The target is a bacterial peptidyl-prolyl cis-trans isomerase.

Target sequence: MTVELYADRVPLTVENFVNLARAGFYDGTTFHRVISGFMAQGGDPTGTGTGGPGYQFGDEFHPSLRHDGAGILSMANAGPGTNGSQFFLTFGPTPHLDNKHSVFGKVTDGMDVLRSIRERDPRDREPGDKIETIEINES

Starting nanobody (VHH), numbered sequentially along the chain: QVQLVESGGGLVQAGGSLRLSCAASGIISSNADLAWYRQDPGKQRALVARIYDMGFIKYDDSVKGRFTISRDNAKNTVHLQMNSLKPEDTAVYYCNAYRYYSGDDYWGQGTQVTVSS

The predicted pose of the binder on its target:
């Protein structure tokens, strides 16, 4: 699965994601909350939804970046200004999340992989589908 | 602490309607998943409908088109509008509030819904 990151439009959010990915923070993490027809959420090293990188940072919204289709990469949060490491990928449009969650990328290849991610509630005992690693390529 | 109190259950004839309400005694932020579950005798609680913290709504297939879940953030309540009721809808209905980011999981005491033929 290949994702484009919008570094020019949302540089702080992209920098956070890239720094965590390069540090191996996401290696072996899971998609811990996956809601069929809505989104797949991951990026928590605890696999429970309660974890993060030990810090929070502010929202970063751009007028041209909206939850307007499938494969949108956006930050999960627990309210305004609570971004950490958790992110989600949409299965379809979620426009009600615009200006509430920071969109920072889009799937460019591998939507079939995204749609194959197993549905999961965070209260389930079995671990979610695994992220082996995230490779960052700058061009 | 959050306490959840269900109301609106009762006896109704098949084809009728009921509106269940769940009032929270504490602030349930928009950051919580709100749901209605049902429990049949001898079975585990089963999901009926859920509004996720991000606003997505999911229904069990058996109730799609008949039941509508809604929330009123100003009144700190969640509702289940139950239309076209069938005898098989008879169960104890539970309100649930869950904050996945903190692990908080709150349940009401339940309200009986009985649908007679």
């Amino acid at each position: 699965m290949t994702v484009e990151l919008y570094a020019d439009r949302v540089p702080l959010t992209v920098e956070n994601f890239v720094n965590l990915a390069r540090a191996g923070f996401y290696d072996g993490t899971t998609f811990h909350r996956v809601i069929s027809g809505f989104m797949a959420q991951g990026g928590d090293p605890t696999g429970t939804g309660t974890g993060g990188p030990g810090y929070q940072f502010g929202d970063e919204f751009h007028p041209s970046l909206r939850h307007d289709g499938a494969g949108i990469l956006s930050m999960a949060n627990a309210g305004p200004g609570t971004n950490g490491s958790q992110f989600f990928l949409t299965f379809g449009p979620t426009p009600h999340l615009d200006n509430k969650h920071s969109v920072f990328g889009k799937v460019t290849d591998g939507m079939d992989v995204l749609r194959s991610i197993r549905e999961r509630d965070p209260r389930d005992r079995e671990p979610g589908d695994k992220i082996e690693t995230i490779e960052i390529n700058e061009s | 602490q959050v306490q959840l109190v269900e109301s609106g259950g009762g006896l109704v004839q098949a084809g009728g309607s009921l509106r269940l309400s769940c009032a929270a005694s504490g602030i349930i932020s928009s950051n919580a998943d709100l749901a209605w579950y049902r429990q049949d005798p001898g079975k585990q609680r089963a999901l009926v409908a859920r509004i996720y913290d991000m606003g997505f709504i999911k229904y069990d297939d058996s109730v799609k088109g008949r039941f509508t879940i809604s929330r009123d953030n100003a009144k700190n309540t969640v509702h289940l509008q139950m239309n076209s009721l069938k005898p098989e809808d008879t169960a104890v209905y539970y309100c649930n509030a869950y904050r996945y980011y903190s692990g908080d999981d709150y349940w009401g005491q339940g309200t009986q819904v009985t649908v007679s033929s």

All structures and changes in binding described here come from computation, not from experiment.

The first variant is Y98E + Y101L, in the binder's CDR3, where Tyr98 rests against the target's Arg123 and Tyr101 against its Ala78. The result is a predicted loss. The model finds no reliable placement for this binder, so there are no new contacts to read and the loss cannot be assigned to either edit. The starting sequence remains the working design.

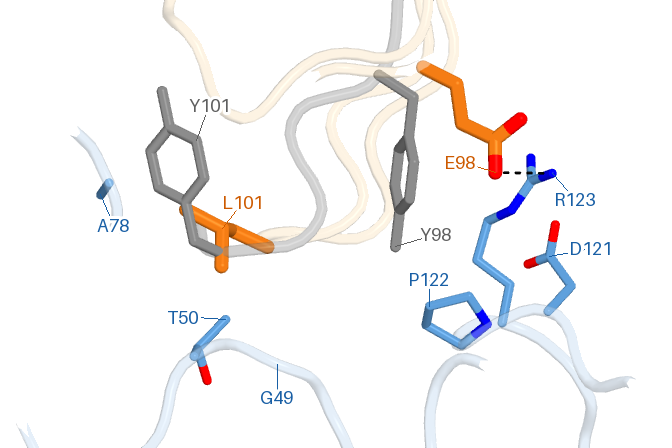
Y98E + Y101L, with old side chains in gray, new ones in orange, and the target's Gly49, Thr50, Ala78 and Asp121 to Arg123 in blue. These views use one predicted model apiece and draw its polar contacts as dashes; only those that persist from model to model count as bonds in the text.

Y52I replaces a CDR2 tyrosine that lies against the target's Ile35. Predicted binding is about the same. Isoleucine keeps that contact and adds the target's Phe38, while binder Tyr101 picks up target Gln86. This suggests that nonpolar contact at position 52 does not require a ring. The edit is not kept.

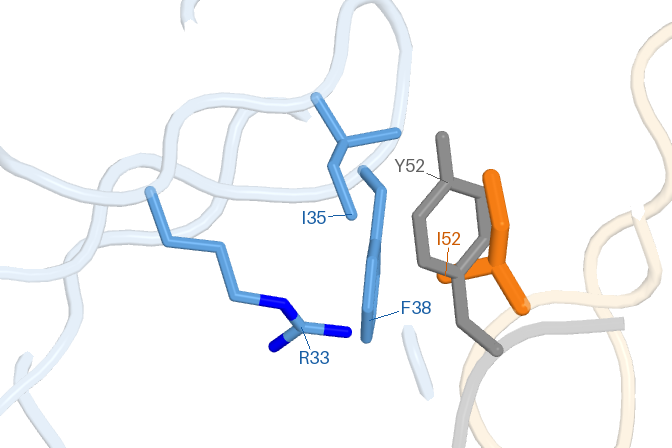
Y52I beside the target's Arg33, Ile35 and Phe38.

M54E changes a CDR2 methionine that sits among the target's Phe38, Phe88 and Leu97 and hydrogen-bonds through its backbone to His96. By the model, this variant is more likely to bind, and it becomes the working design. Glu54 retains the backbone bond and the Phe38 contact and forms a salt bridge with target Arg33. Elsewhere in the binder, Asp53 loses its own bridge to Arg33, and Tyr101 meets target Gln86. Glutamate probably suits this spot because its methylene groups can lie on the nonpolar patch while its charge reaches the arginine.

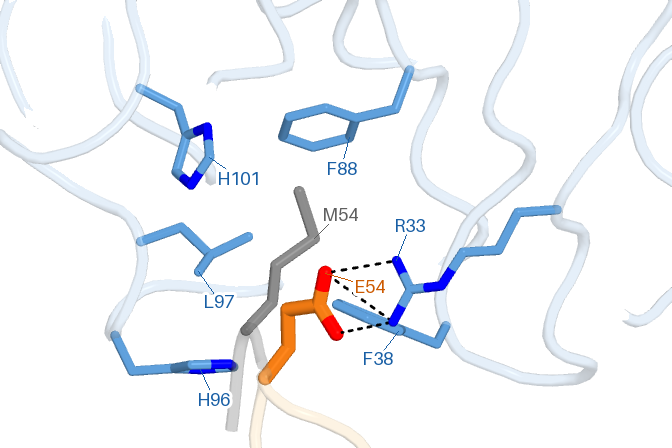
M54E among the target's Arg33, Phe38, Phe88, His96 and Leu97.

D53G + S102R alters Asp53 in CDR2, which now only grazes the target's Arg33, and Ser102 in CDR3, which brushes its Thr50. The predicted gain is large, and both edits are carried forward. Gly53 has no lasting contact with the target, and Arg102 still only brushes Thr50. However, binder Tyr100 gains a hydrogen bond to target Gln41 and settles against Gln41 and Gly49, while binder Tyr101 leaves target Ala76 and Gln86. The benefit may come from a shift in how the loops sit, but neither edit can be credited alone.

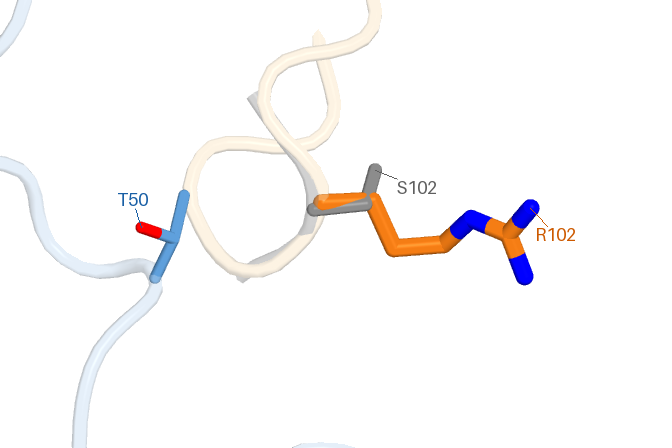
The S102R edit near the target's Thr50.

R50W swaps out a CDR2 arginine that forms a salt bridge with the target's Asp121 but also lies near the like charge of its Arg123. The predicted effect is negative, so Arg50 stays. Tryptophan finds no steady partner, and binder Tyr100 loses its hold on target Gln41 and Gly49. The salt bridge appears to be worth more than any relief from repulsion.

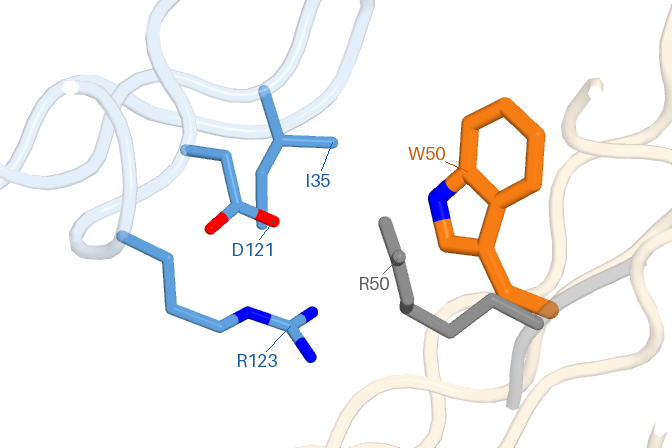
R50W with the target's Ile35, Asp121 and Arg123.

Y100Q edits a CDR3 tyrosine that touches the target's Arg33, Gln41, Gly49 and Pro122 and hydrogen-bonds to Gln41. It brings a predicted gain and joins the working design. Gln100 keeps the Arg33 contact and the hydrogen bond, and the neighboring binder Tyr101 now also bonds to Gln41 and returns to target Gln86. A slimmer, neutral side chain plausibly preserves the polar link while letting Tyr101 sit better.

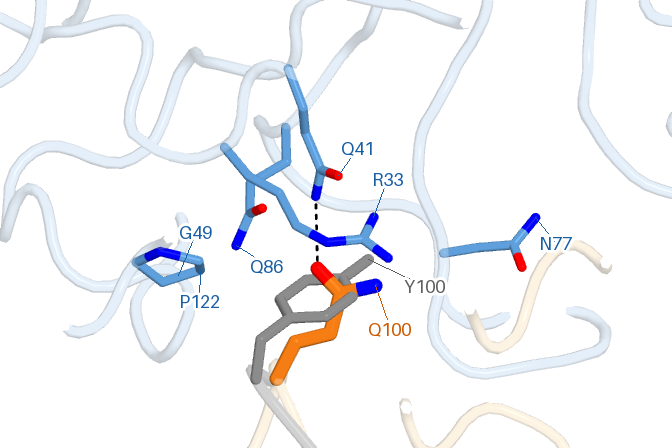
Y100Q with the target's Arg33, Gln41, Gly49, Asn77, Gln86 and Pro122.

Y98V puts valine in place of the CDR3 ring that lies against the target's Pro122 and Arg123. By the model, the variant is far less likely to bind, and it is set aside. Val98 reaches only Arg123. Other binder residues lose contacts too: Arg50 its bridge to target Asp121, Gln100 its bond to target Gln41, and Tyr101 its contact with target Gln86. The tyrosine's shape may therefore help seat the wider interface.

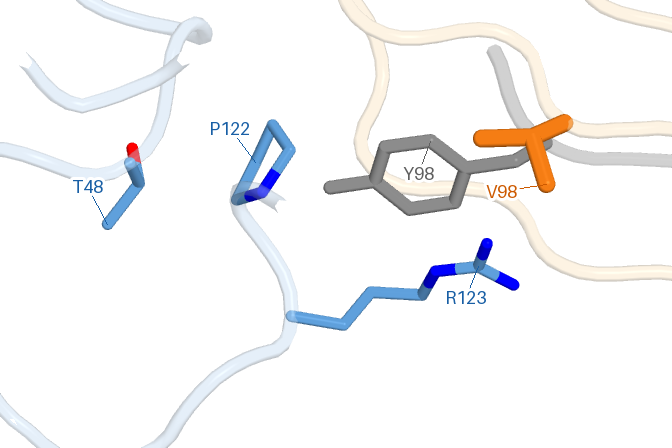
Y98V near the target's Thr48, Pro122 and Arg123.

R102G removes the CDR3 side chain that skims the target's Thr50. A predicted loss follows, and Arg102 is retained. Glycine is in equally marginal contact with Thr50, so the contacts do not explain the result. Added loop flexibility or the missing charge could be responsible.

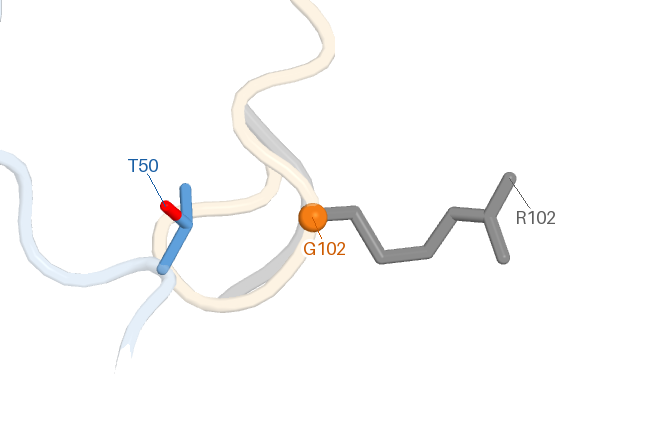
R102G beside the target's Thr50.

Y101I replaces the CDR3 tyrosine that hydrogen-bonds to the target's Gln41 and Asn77 backbone and nestles against Asn77, Ala78 and Gln86. The predicted effect is strongly negative, and the working design is unchanged. Isoleucine still touches Asn77 and Ala78, but the hydrogen bonds and the Gln86 contact are gone. Nonpolar bulk alone seems a poor match for this polar site.

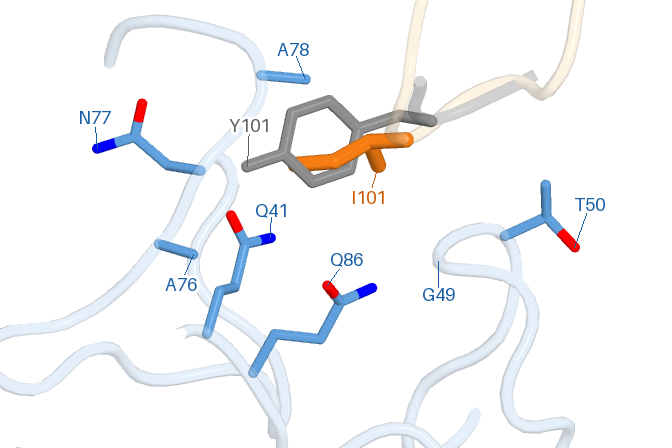
Y101I among the target's Gln41, Ala76, Asn77, Ala78 and Gln86.

Y98W offers a larger aromatic group where the binder's tyrosine meets target Pro122 and Arg123. The model makes this variant less likely to bind, so Tyr98 stays. Tryptophan touches the same residues, which leaves the loss without a clear cause. Because it costs less than valine did, a ring probably helps here, with tyrosine's size or hydroxyl giving the better fit.

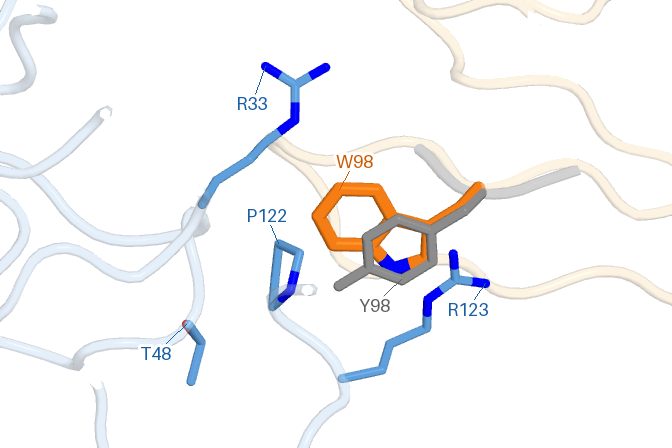
Y98W with the target's Arg33, Thr48, Pro122 and Arg123.

D104L changes a CDR3 aspartate that has no consistent contact with the target. The predicted effect is neutral, and the edit is not adopted. Leucine finds no partner either, although binder Tyr101 slips away from target Gln86. Position 104 seems to contribute little directly.

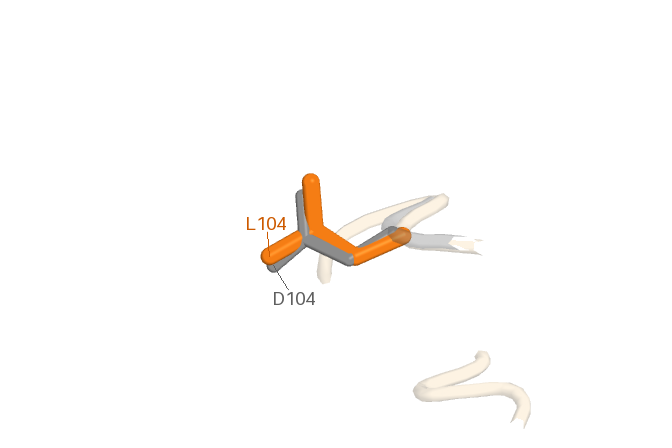
D104L, with no target residue close enough to be drawn.

N31I replaces a CDR1 asparagine that hydrogen-bonds to the backbone of the target's Ala78. By the model, binding is about as likely as before, and Asn31 remains. Isoleucine leans on Ala78 instead, so nonpolar contact may roughly make up for the lost bond.

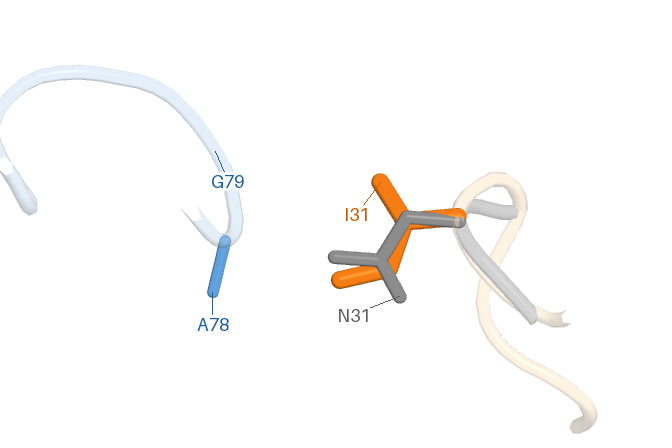
N31I next to the target's Ala78 and Gly79.

Y101H tries a smaller, polar ring where the binder's tyrosine engages target Gln41, Asn77, Ala78 and Gln86. This gives a predicted loss and is not carried forward. Histidine keeps the bond to the Asn77 backbone and the Ala78 contact, but misses Gln41 and Gln86, and binder Gln100 also loses its bond to Gln41. Retaining part of the hydrogen bonding may be why histidine costs less than isoleucine.

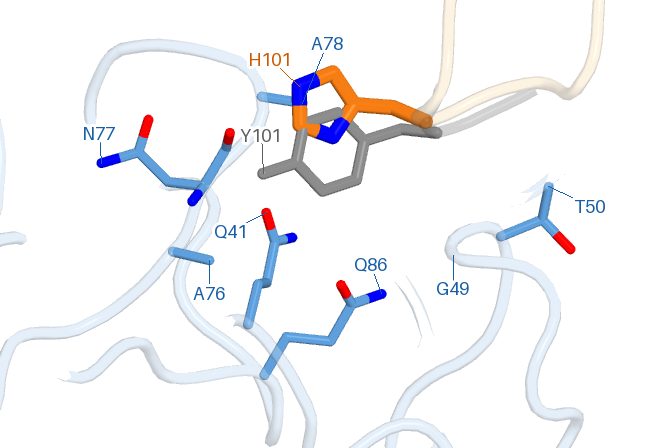
Y101H among the target's Gln41, Ala76, Asn77, Ala78 and Gln86.

F56S substitutes serine for the CDR2 phenylalanine that covers the target's Ile35, Gly37 and Phe38. The predicted loss is large, and Phe56 is kept. Serine makes only glancing contact with Phe38, probably leaving exposed a hydrophobic patch that the ring had buried.

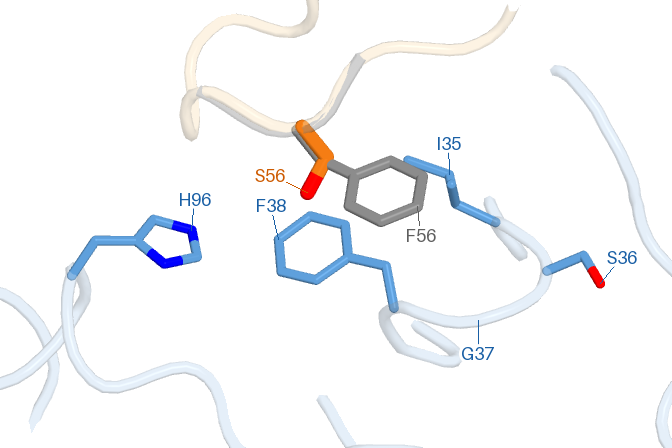
F56S with the target's Ile35, Ser36, Gly37, Phe38 and His96.

Q100D places a negative charge where the binder's glutamine touches target Arg33 and hydrogen-bonds to target Gln41. The variant is much less likely to bind, by the model, and Gln100 stays. Aspartate keeps those contacts and even adds a salt bridge to Arg33, but binder Tyr101 loses its bond to Gln41. That loss may matter, as may the cost of burying another acid near an arginine already paired with the binder's Asp33 and Glu54.

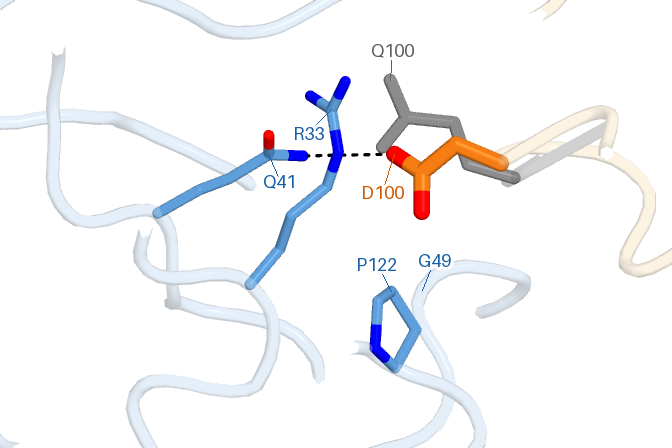
Q100D with the target's Arg33, Gln41, Gly49 and Pro122.

The best design overall carries D53G + M54E + Y100Q + S102R. By the model it is far more likely to bind than the starting nanobody, and its interface is predicted with confidence.

Final sequence: QVQLVESGGGLVQAGGSLRLSCAASGIISSNADLAWYRQDPGKQRALVARIYGEGFIKYDDSVKGRFTISRDNAKNTVHLQMNSLKPEDTAVYYCNAYRQYRGDDYWGQGTQVTVSS

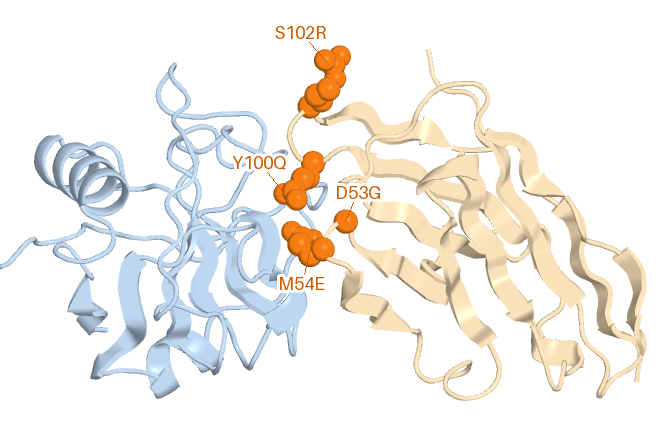
The whole final complex, with the target in pale blue, the binder in pale orange and the side chains that differ from the start as orange spheres.

For this target, the predictions favor a binder with aromatic anchors at positions 56, 98 and 101. Phe56 covers the target's hydrophobic Ile35 and Phe38, Tyr98 lies against its Pro122 and Arg123, and Tyr101 hydrogen-bonds to its Gln41 and Asn77 backbone. Next to that last tyrosine, a neutral glutamine is preferred at position 100.

They also favor matched charges, with binder Glu54 facing target Arg33 and binder Arg50 facing target Asp121. The binder's Asp33, Lys58 and Asp105 form modelled salt bridges with target Arg33, Glu119 and Arg123, respectively, though no variant tests them. Gly53 and Arg102 are favored as a pair despite little direct contact, and binder positions 31, 52 and 104 tolerate the aliphatic residues tried.

The predictions argue against shrinking the aromatic anchors, putting tryptophan at 50 or 98, placing glycine at 102, or adding aspartate at 100, even though it offers a new salt bridge.